The target was a eukaryotic 4a-hydroxytetrahydrobiopterin dehydratase, with the sequence: CGRDTPLLPADVVAARLPFLPDWALSDDGKAISRSFVAKNWGAAMAFINAASEVCEDEGHHPDLHLTNWRDVRVVLSTHAVGGLTLPDLVLAAKLDTVEVE

The starting binder was a nanobody, numbered here sequentially along its chain: QVQLVESGGGSAQPGGSLRLSCAVSGSLSGIVILGWFRQAPGKQRELVARIIRTNGRTNYADSVKGRFTISRDNGWNTVYLQSNSLKPEDSAVYYCNVMEAPRGKSDMYFYWGQGTQVTVSS

All structures and binding outcomes described here were computed predictions, and none was measured experimentally.

The first design carried G104->F in CDR3, and computed binding was essentially unchanged. The glycine had only grazed the target's E58 and K94, and the phenylalanine found no stable partner. The added ring apparently had nothing to rest against, so the starting nanobody remained the incumbent.

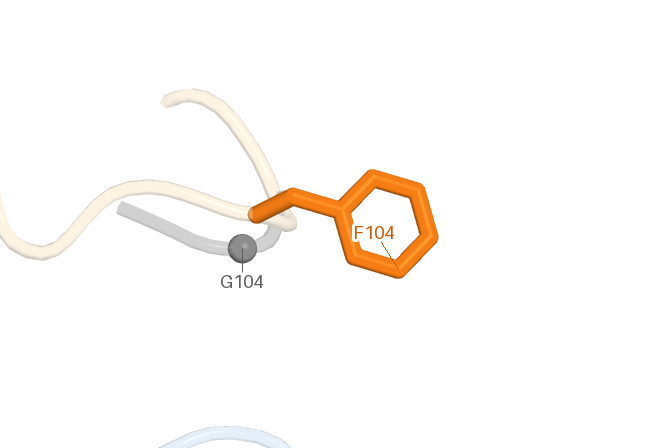
G104->F, with no target residue near enough to draw; in the close-ups, old side chains are gray, new ones orange and target residues blue. Throughout, dashed lines are the polar contacts of just the one model drawn; the text goes by what most predictions agree on, which may be fewer bonds.

Combining R103->S, D107->M and F110->Y also left predicted binding about level, and the mutations were not kept. Binder positions 103 and 107 stayed at the fringe of the interface, near the target's K94 and V90 respectively. Y110 lay against the target's R16 and F19 just as the phenylalanine had, suggesting that this site could accommodate a hydroxyl on the ring.

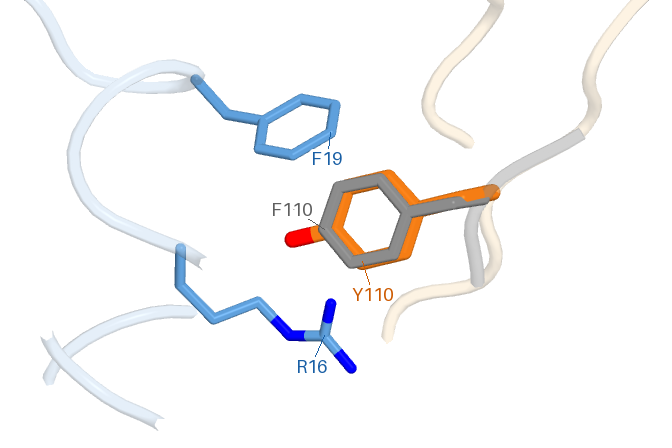
F110->Y beside target residues R16 and F19.

F110->H alone gave a poorer predicted binder and was discarded. The model could no longer place the nanobody with confidence, leaving no new contacts to interpret. Histidine is smaller and more polar than phenylalanine or tyrosine, and was probably less suited to covering the target's F19 and the aliphatic stem of R16.

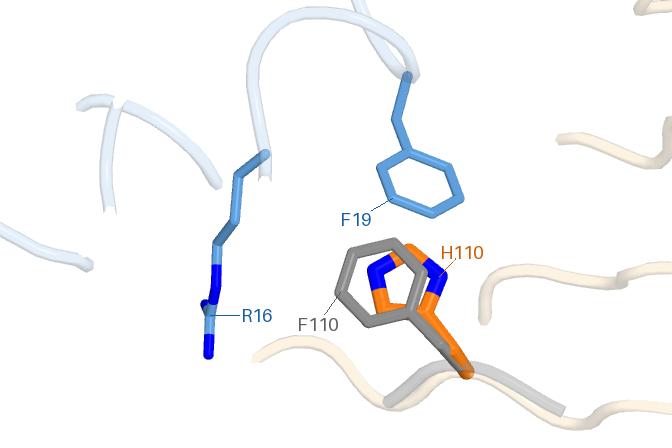
F110->H with the target's R16 and F19.

With N55->Y, K105->R and D107->V, computed binding went up, and this design became the incumbent. In CDR2, N55 had hydrogen-bonded to the backbone of target D96, whereas the tyrosine spread across the target's T97, V98 and E99. Binder V32 also came to rest on T97. R105 preserved the backbone hydrogen bond to target K94, and V107 only brushed target V90. The broader contact of the tyrosine was a plausible source of the gain, although the mutations were not tested separately.

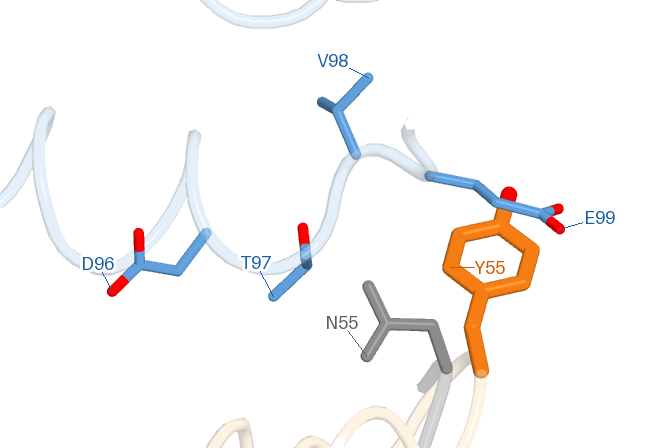
N55->Y alongside target residues D96, T97, V98 and E99.

The next design introduced R103->Y, R105->N and S106->G, and computed binding went down. In the incumbent, R103 had formed a salt bridge with the target's D57, which the tyrosine replaced with hydrogen bonds while still packing there. N105 lost the backbone bond to target K94, though binder A101 gained one, and G106 gave up the serine's packing on target P87. A looser CDR3 may have been responsible, and none of the mutations was retained.

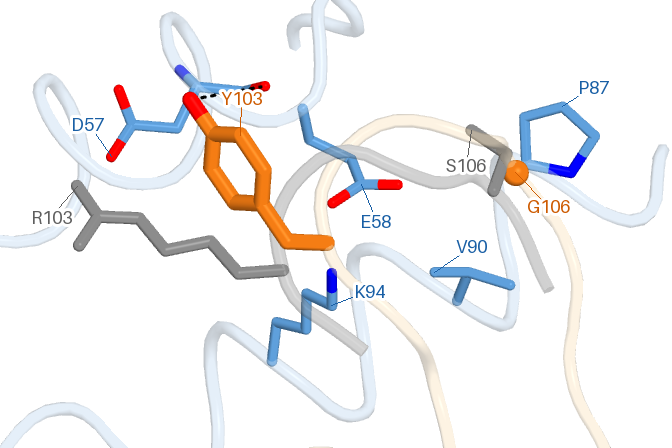
S106->G and R103->Y with target residues D57, E58, P87, V90 and K94.

R50->I, Y55->M and S106->Y together produced a far poorer predicted binder, which was set aside. No reliable binding mode emerged. Binder R50 had bridged the target's D22 and D96, leaned on P21 and hydrogen-bonded to the backbone of F19. Isoleucine could supply neither the charge nor the hydrogen bond, making it a likely contributor, but the design also removed the ring at 55 and added bulk near target P87.

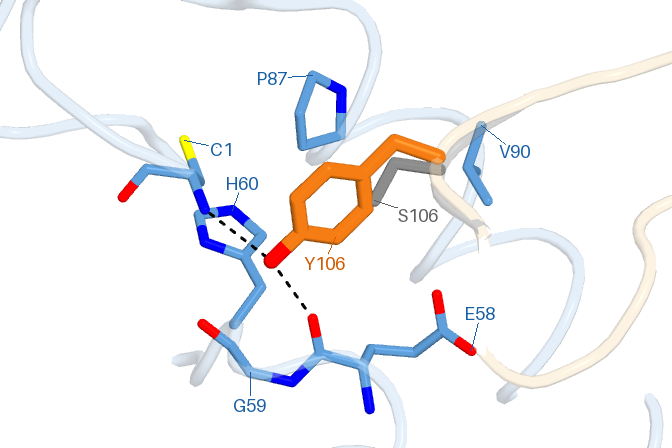
S106->Y among target residues C1, E58, G59, H60, P87 and V90.

The single CDR1 mutation I33->Q raised computed binding sharply and was carried into the new incumbent. The isoleucine had made only marginal contact with the target's F19 and D96, while the glutamine hydrogen-bonded to the backbone of F19. The gain came even though binder M99 stopped packing on F19 and S106 on P87. An amide able to reach and satisfy an exposed backbone group seemed more useful here than a loosely fitting hydrophobic side chain.

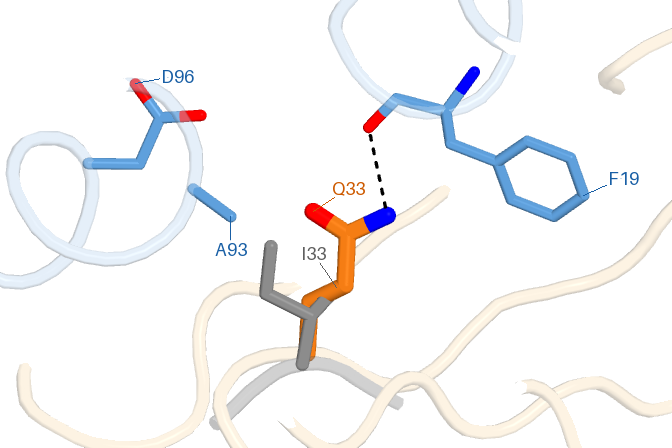
I33->Q near the target's F19, A93 and D96.

R103->Y with R105->I made no appreciable difference to predicted binding, and the incumbent stood. Y103 still lay against target D57, without the salt bridge, and I105 kept the backbone hydrogen bond to target K94. Neither positive charge appeared essential, which made the tyrosine a less likely cause of the earlier decline in the design containing N105 and G106.

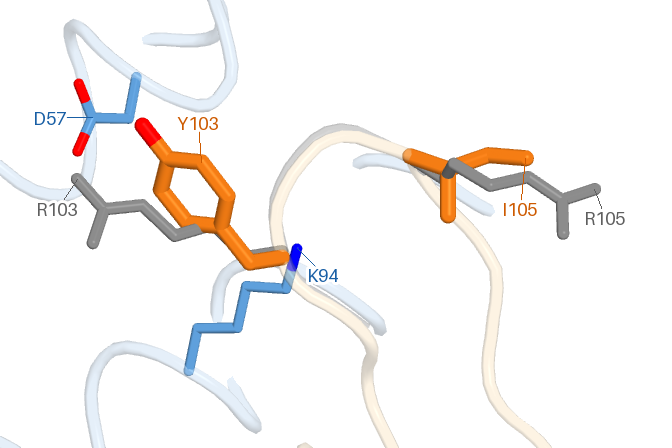
R105->I and R103->Y with target residues D57 and K94.

Computed binding fell steeply with V32->G, R57->L and S106->T, and all were dropped. The complex could not be modelled confidently. Binder V32 had rested on target T97, and binder R57 had formed salt bridges with the target's D22 and D96 despite lying near the positive R34. S106 had been only lightly engaged. Removing a hydrophobic contact and a charge facing the acidic patch could both have mattered, but their shares could not be separated.

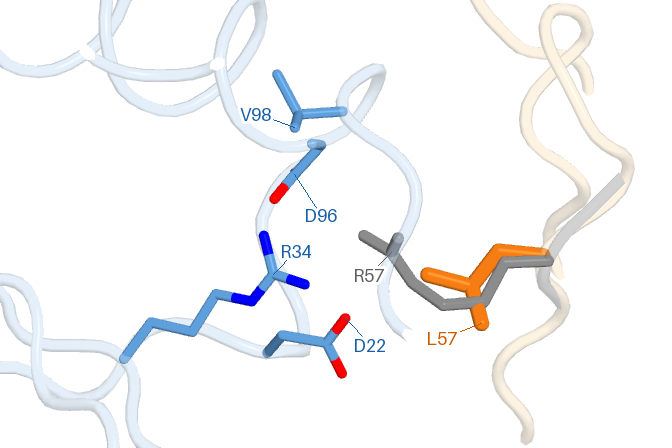
R57->L amid target residues D22, R34, D96 and V98.

I52->K on its own made a much poorer predicted binder and was rejected. The isoleucine had packed against the target's D96 and T97. The lysine hydrogen-bonded to the backbone of D96, but the nanobody shifted, bringing its T54 onto target E99. Binder Q33 lost its bond to target F19, and binder R50 lost both its packing on P21 and its salt bridge to D96. A further long cation beside R50 and R57 seemed to disturb the fit, however attractive the nearby acids made it look.

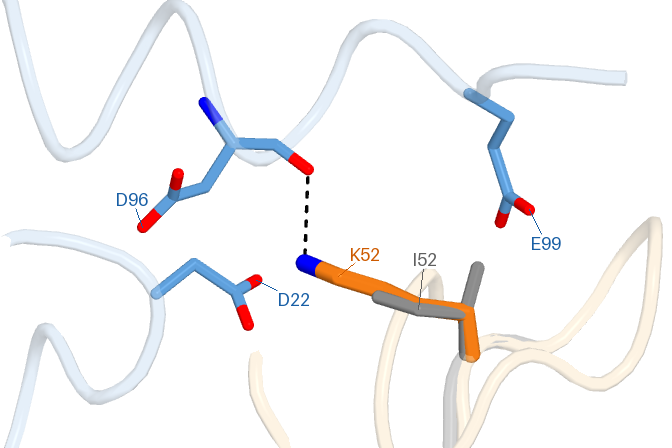
I52->K with target residues D22, D96 and E99, the old binder laid onto the new pose.

A design bearing Y55->Q, S106->G and F110->L also suffered a large drop in computed binding, leaving the incumbent in place. Q55 hydrogen-bonded to the backbone of target V98 and packed on E99, but covered less of that stretch than the tyrosine. L110 kept target F19 and lost R16, while G106 remained peripheral. Binder M108 also left target L86, and binder M99 moved from A93 to F19. Shrinking the aromatic contacts on both sides of the interface was a reasonable explanation.

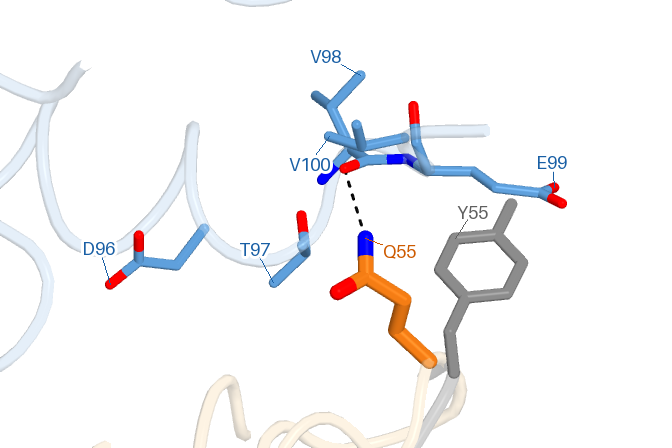
Y55->Q beside target residues D96, T97, V98, E99 and V100.

T54->S and S106->D yielded a better predicted binder, which took over as the incumbent. S54 retained the threonine's packing and backbone-directed hydrogen bond at target T97. D106 settled against target P87, despite approaching the like charge of E58. Elsewhere, binder V32 gained packing on target A93 and binder G104 made a backbone hydrogen bond to E58, while I52 lost contact with T97 and R57 lost its bonds to D96. With gains and losses so mixed, the contacts did not clearly explain the improvement.

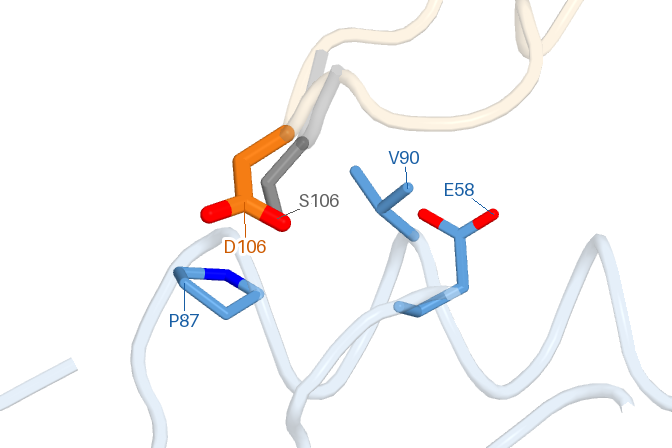
S106->D near the target's E58, P87 and V90.

P102->Q paired with F110->V lowered computed binding and was not adopted. Q102 maintained the backbone hydrogen bond to target K94, although it lacked proline's rigidity. V110 touched target F19 but no longer reached R16, and binder V32 came away from target A93. The shorter side chain at 110 was the more visible defect, but a more flexible loop may have contributed.

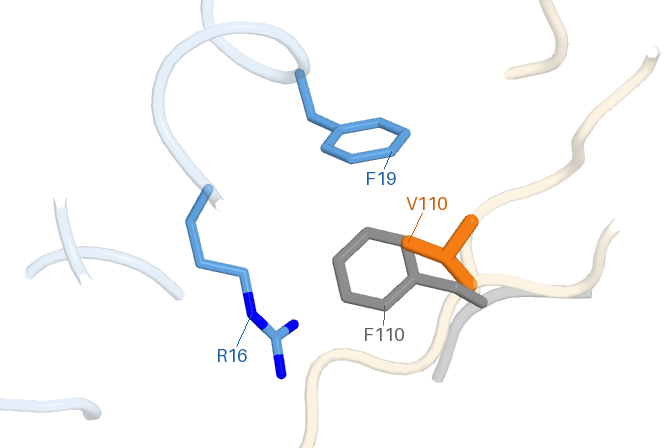
F110->V with target residues R16 and F19.

With I52->R and R105->P, the nanobody was a far poorer predicted binder, and the incumbent was unchanged. R52 packed on target P21 and formed salt bridges with D22 and D96, but in a different binding orientation. P105, which has no backbone NH, lost the hydrogen bond to target K94 and merely grazed L86. As with lysine, a cation at 52 accompanied a displaced nanobody, though here the proline could also have been to blame.

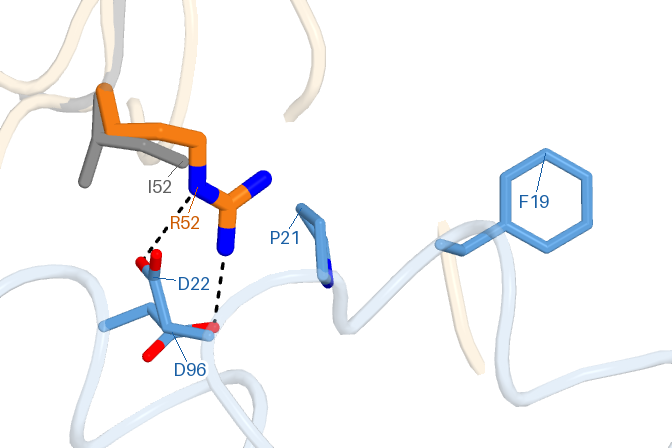
I52->R with target residues F19, P21, D22 and D96, the old binder laid onto the new pose.

Computed binding declined with R105->S and F110->L, so neither was kept. The serine preserved the backbone bond to target K94. The leucine again held target F19 without R16, and binder V32 lost its packing on target A93. Since position 105 had tolerated isoleucine, the pattern pointed tentatively to the missing ring at 110.

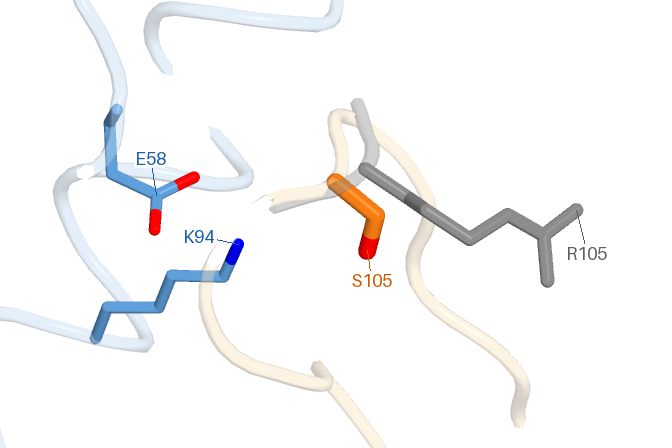
R105->S near the target's E58 and K94.

The combination of I52->Y, M99->L and M108->L sent computed binding down sharply and was discarded. Y52 still packed on target D96, and L108 on L89 and V90, but L99 scarcely reached the target's F19 and A93, which the methionine had covered. Binder R50 lost its salt bridges to D22 and D96, and binder L47 left P21. New bonds from R50 to the backbone of target P18 and from R57 to D96 evidently did not compensate. The bulky ring at 52 may have unsettled R50, with the shorter reach at 99 adding to the cost.

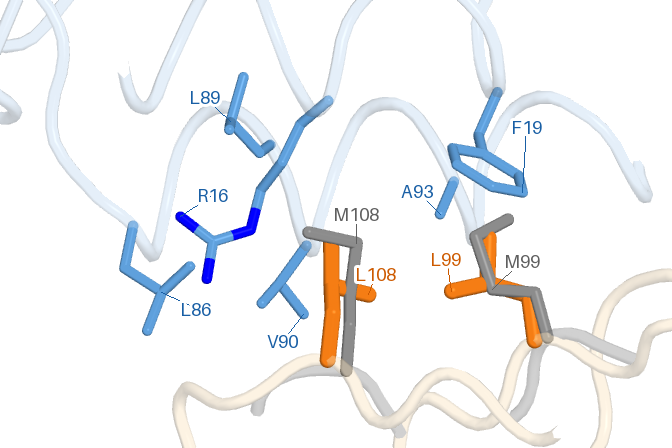
M108->L and M99->L with target residues R16, F19, L86, L89, V90 and A93.

Y55->N together with V107->T resulted in a poorer predicted binder, and the incumbent was retained. The tyrosine had covered the target's T97, V98 and E99 and bonded to the backbone of V98, whereas the asparagine only skimmed them. T107 remained marginal. Binder R57 recovered its bonds to target D96, but V32 and S54 lost packing on A93 and T97 respectively. This supported a role for the ring at 55, although position 107 had again changed alongside it.

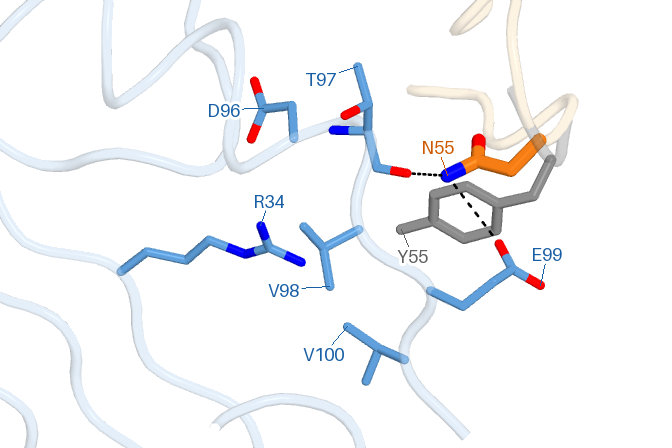
Y55->N alongside target residues R34, D96, T97, V98, E99 and V100.

After R57->K, computed binding held steady, and the arginine was left in place. The lysine kept the salt bridge to target D22 and avoided the close approach to target R34. A positive charge seemed to be sufficient here, with no evident benefit from easing the repulsion.

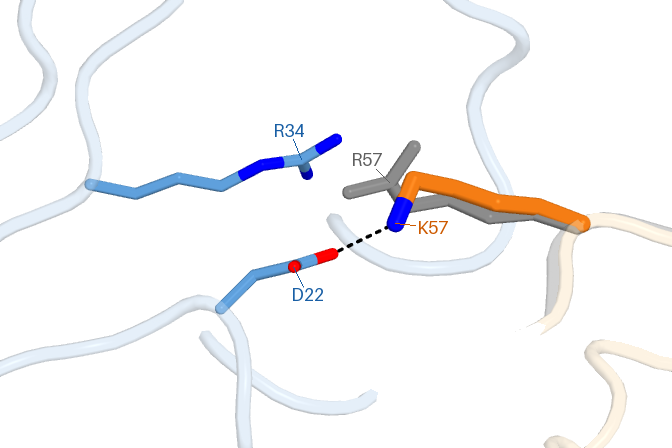
R57->K with the target's D22 and R34.

R103->K and G104->D gave a predicted binder comparable to the incumbent and were not carried forward. K103 lost the salt bridge and packing with target D57, and D104 made no lasting contact in place of the glycine's backbone bond to target E58. That these losses cost so little suggested that the tip of CDR3 contributed only modestly.

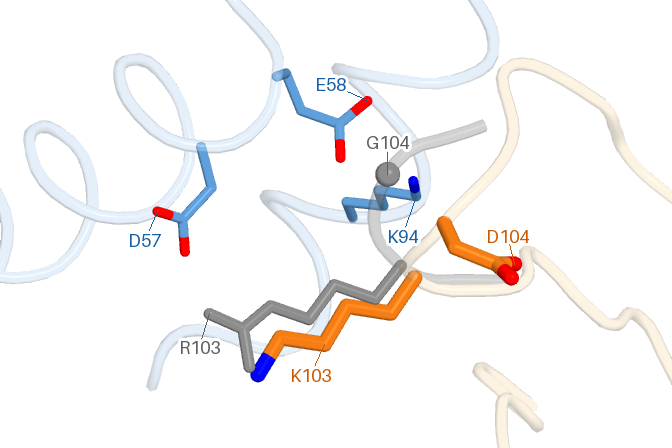
R103->K and G104->D near target residues D57, E58 and K94.

The best design overall was therefore the one established by T54->S and S106->D, which also carried I33->Q, N55->Y, K105->R and D107->V. It was a far better predicted binder than the starting nanobody and had a confidently modelled interface. Its sequence was: QVQLVESGGGSAQPGGSLRLSCAVSGSLSGIVQLGWFRQAPGKQRELVARIIRSYGRTNYADSVKGRFTISRDNGWNTVYLQSNSLKPEDSAVYYCNVMEAPRGRDVMYFYWGQGTQVTVSS

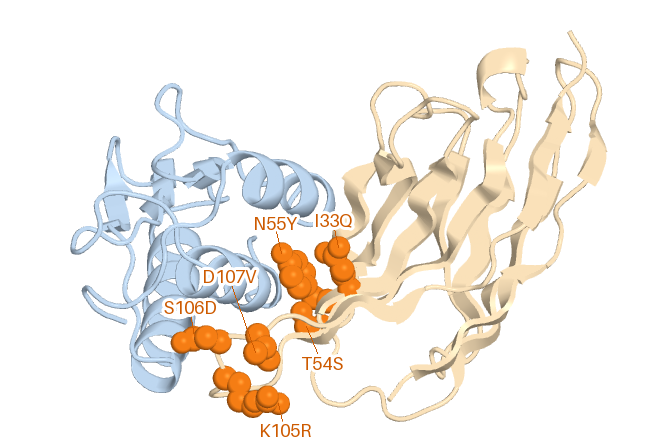
The final complex, with the target in pale blue, the binder in pale orange and side chains that differ from the start as orange spheres.

Taken together, the predictions favored a binder that enclosed the target's F19 with hydrophobic side chains, here F37, M99, F110 and W112, and met its backbone with a glutamine at 33. That glutamine was the only gain traced to a single mutation. Position 110 was best served by phenylalanine or tyrosine, which also reached target R16. At the target's acidic D22 and D96, the favored arrangement was arginine at binder position 50, arginine or lysine at 57, and a compact isoleucine at 52. The target's stretch from T97 to E99 suited a small hydroxyl-bearing residue at 54 and a tyrosine at 55, while binder V32 and M108 supplied nonpolar contacts along the helix bearing L89, V90 and A93.

CDR3 held target K94 largely through backbone hydrogen bonds, and positions 103 and 104 tolerated varied side chains. The predictions argued most directly against lysine at 52 and histidine at 110. On the evidence of combined mutations, they also disfavored arginine or tyrosine at 52, aliphatic residues at 110, loss of the ring at 55, removal of the positive charge at 50 or 57, and proline at 105.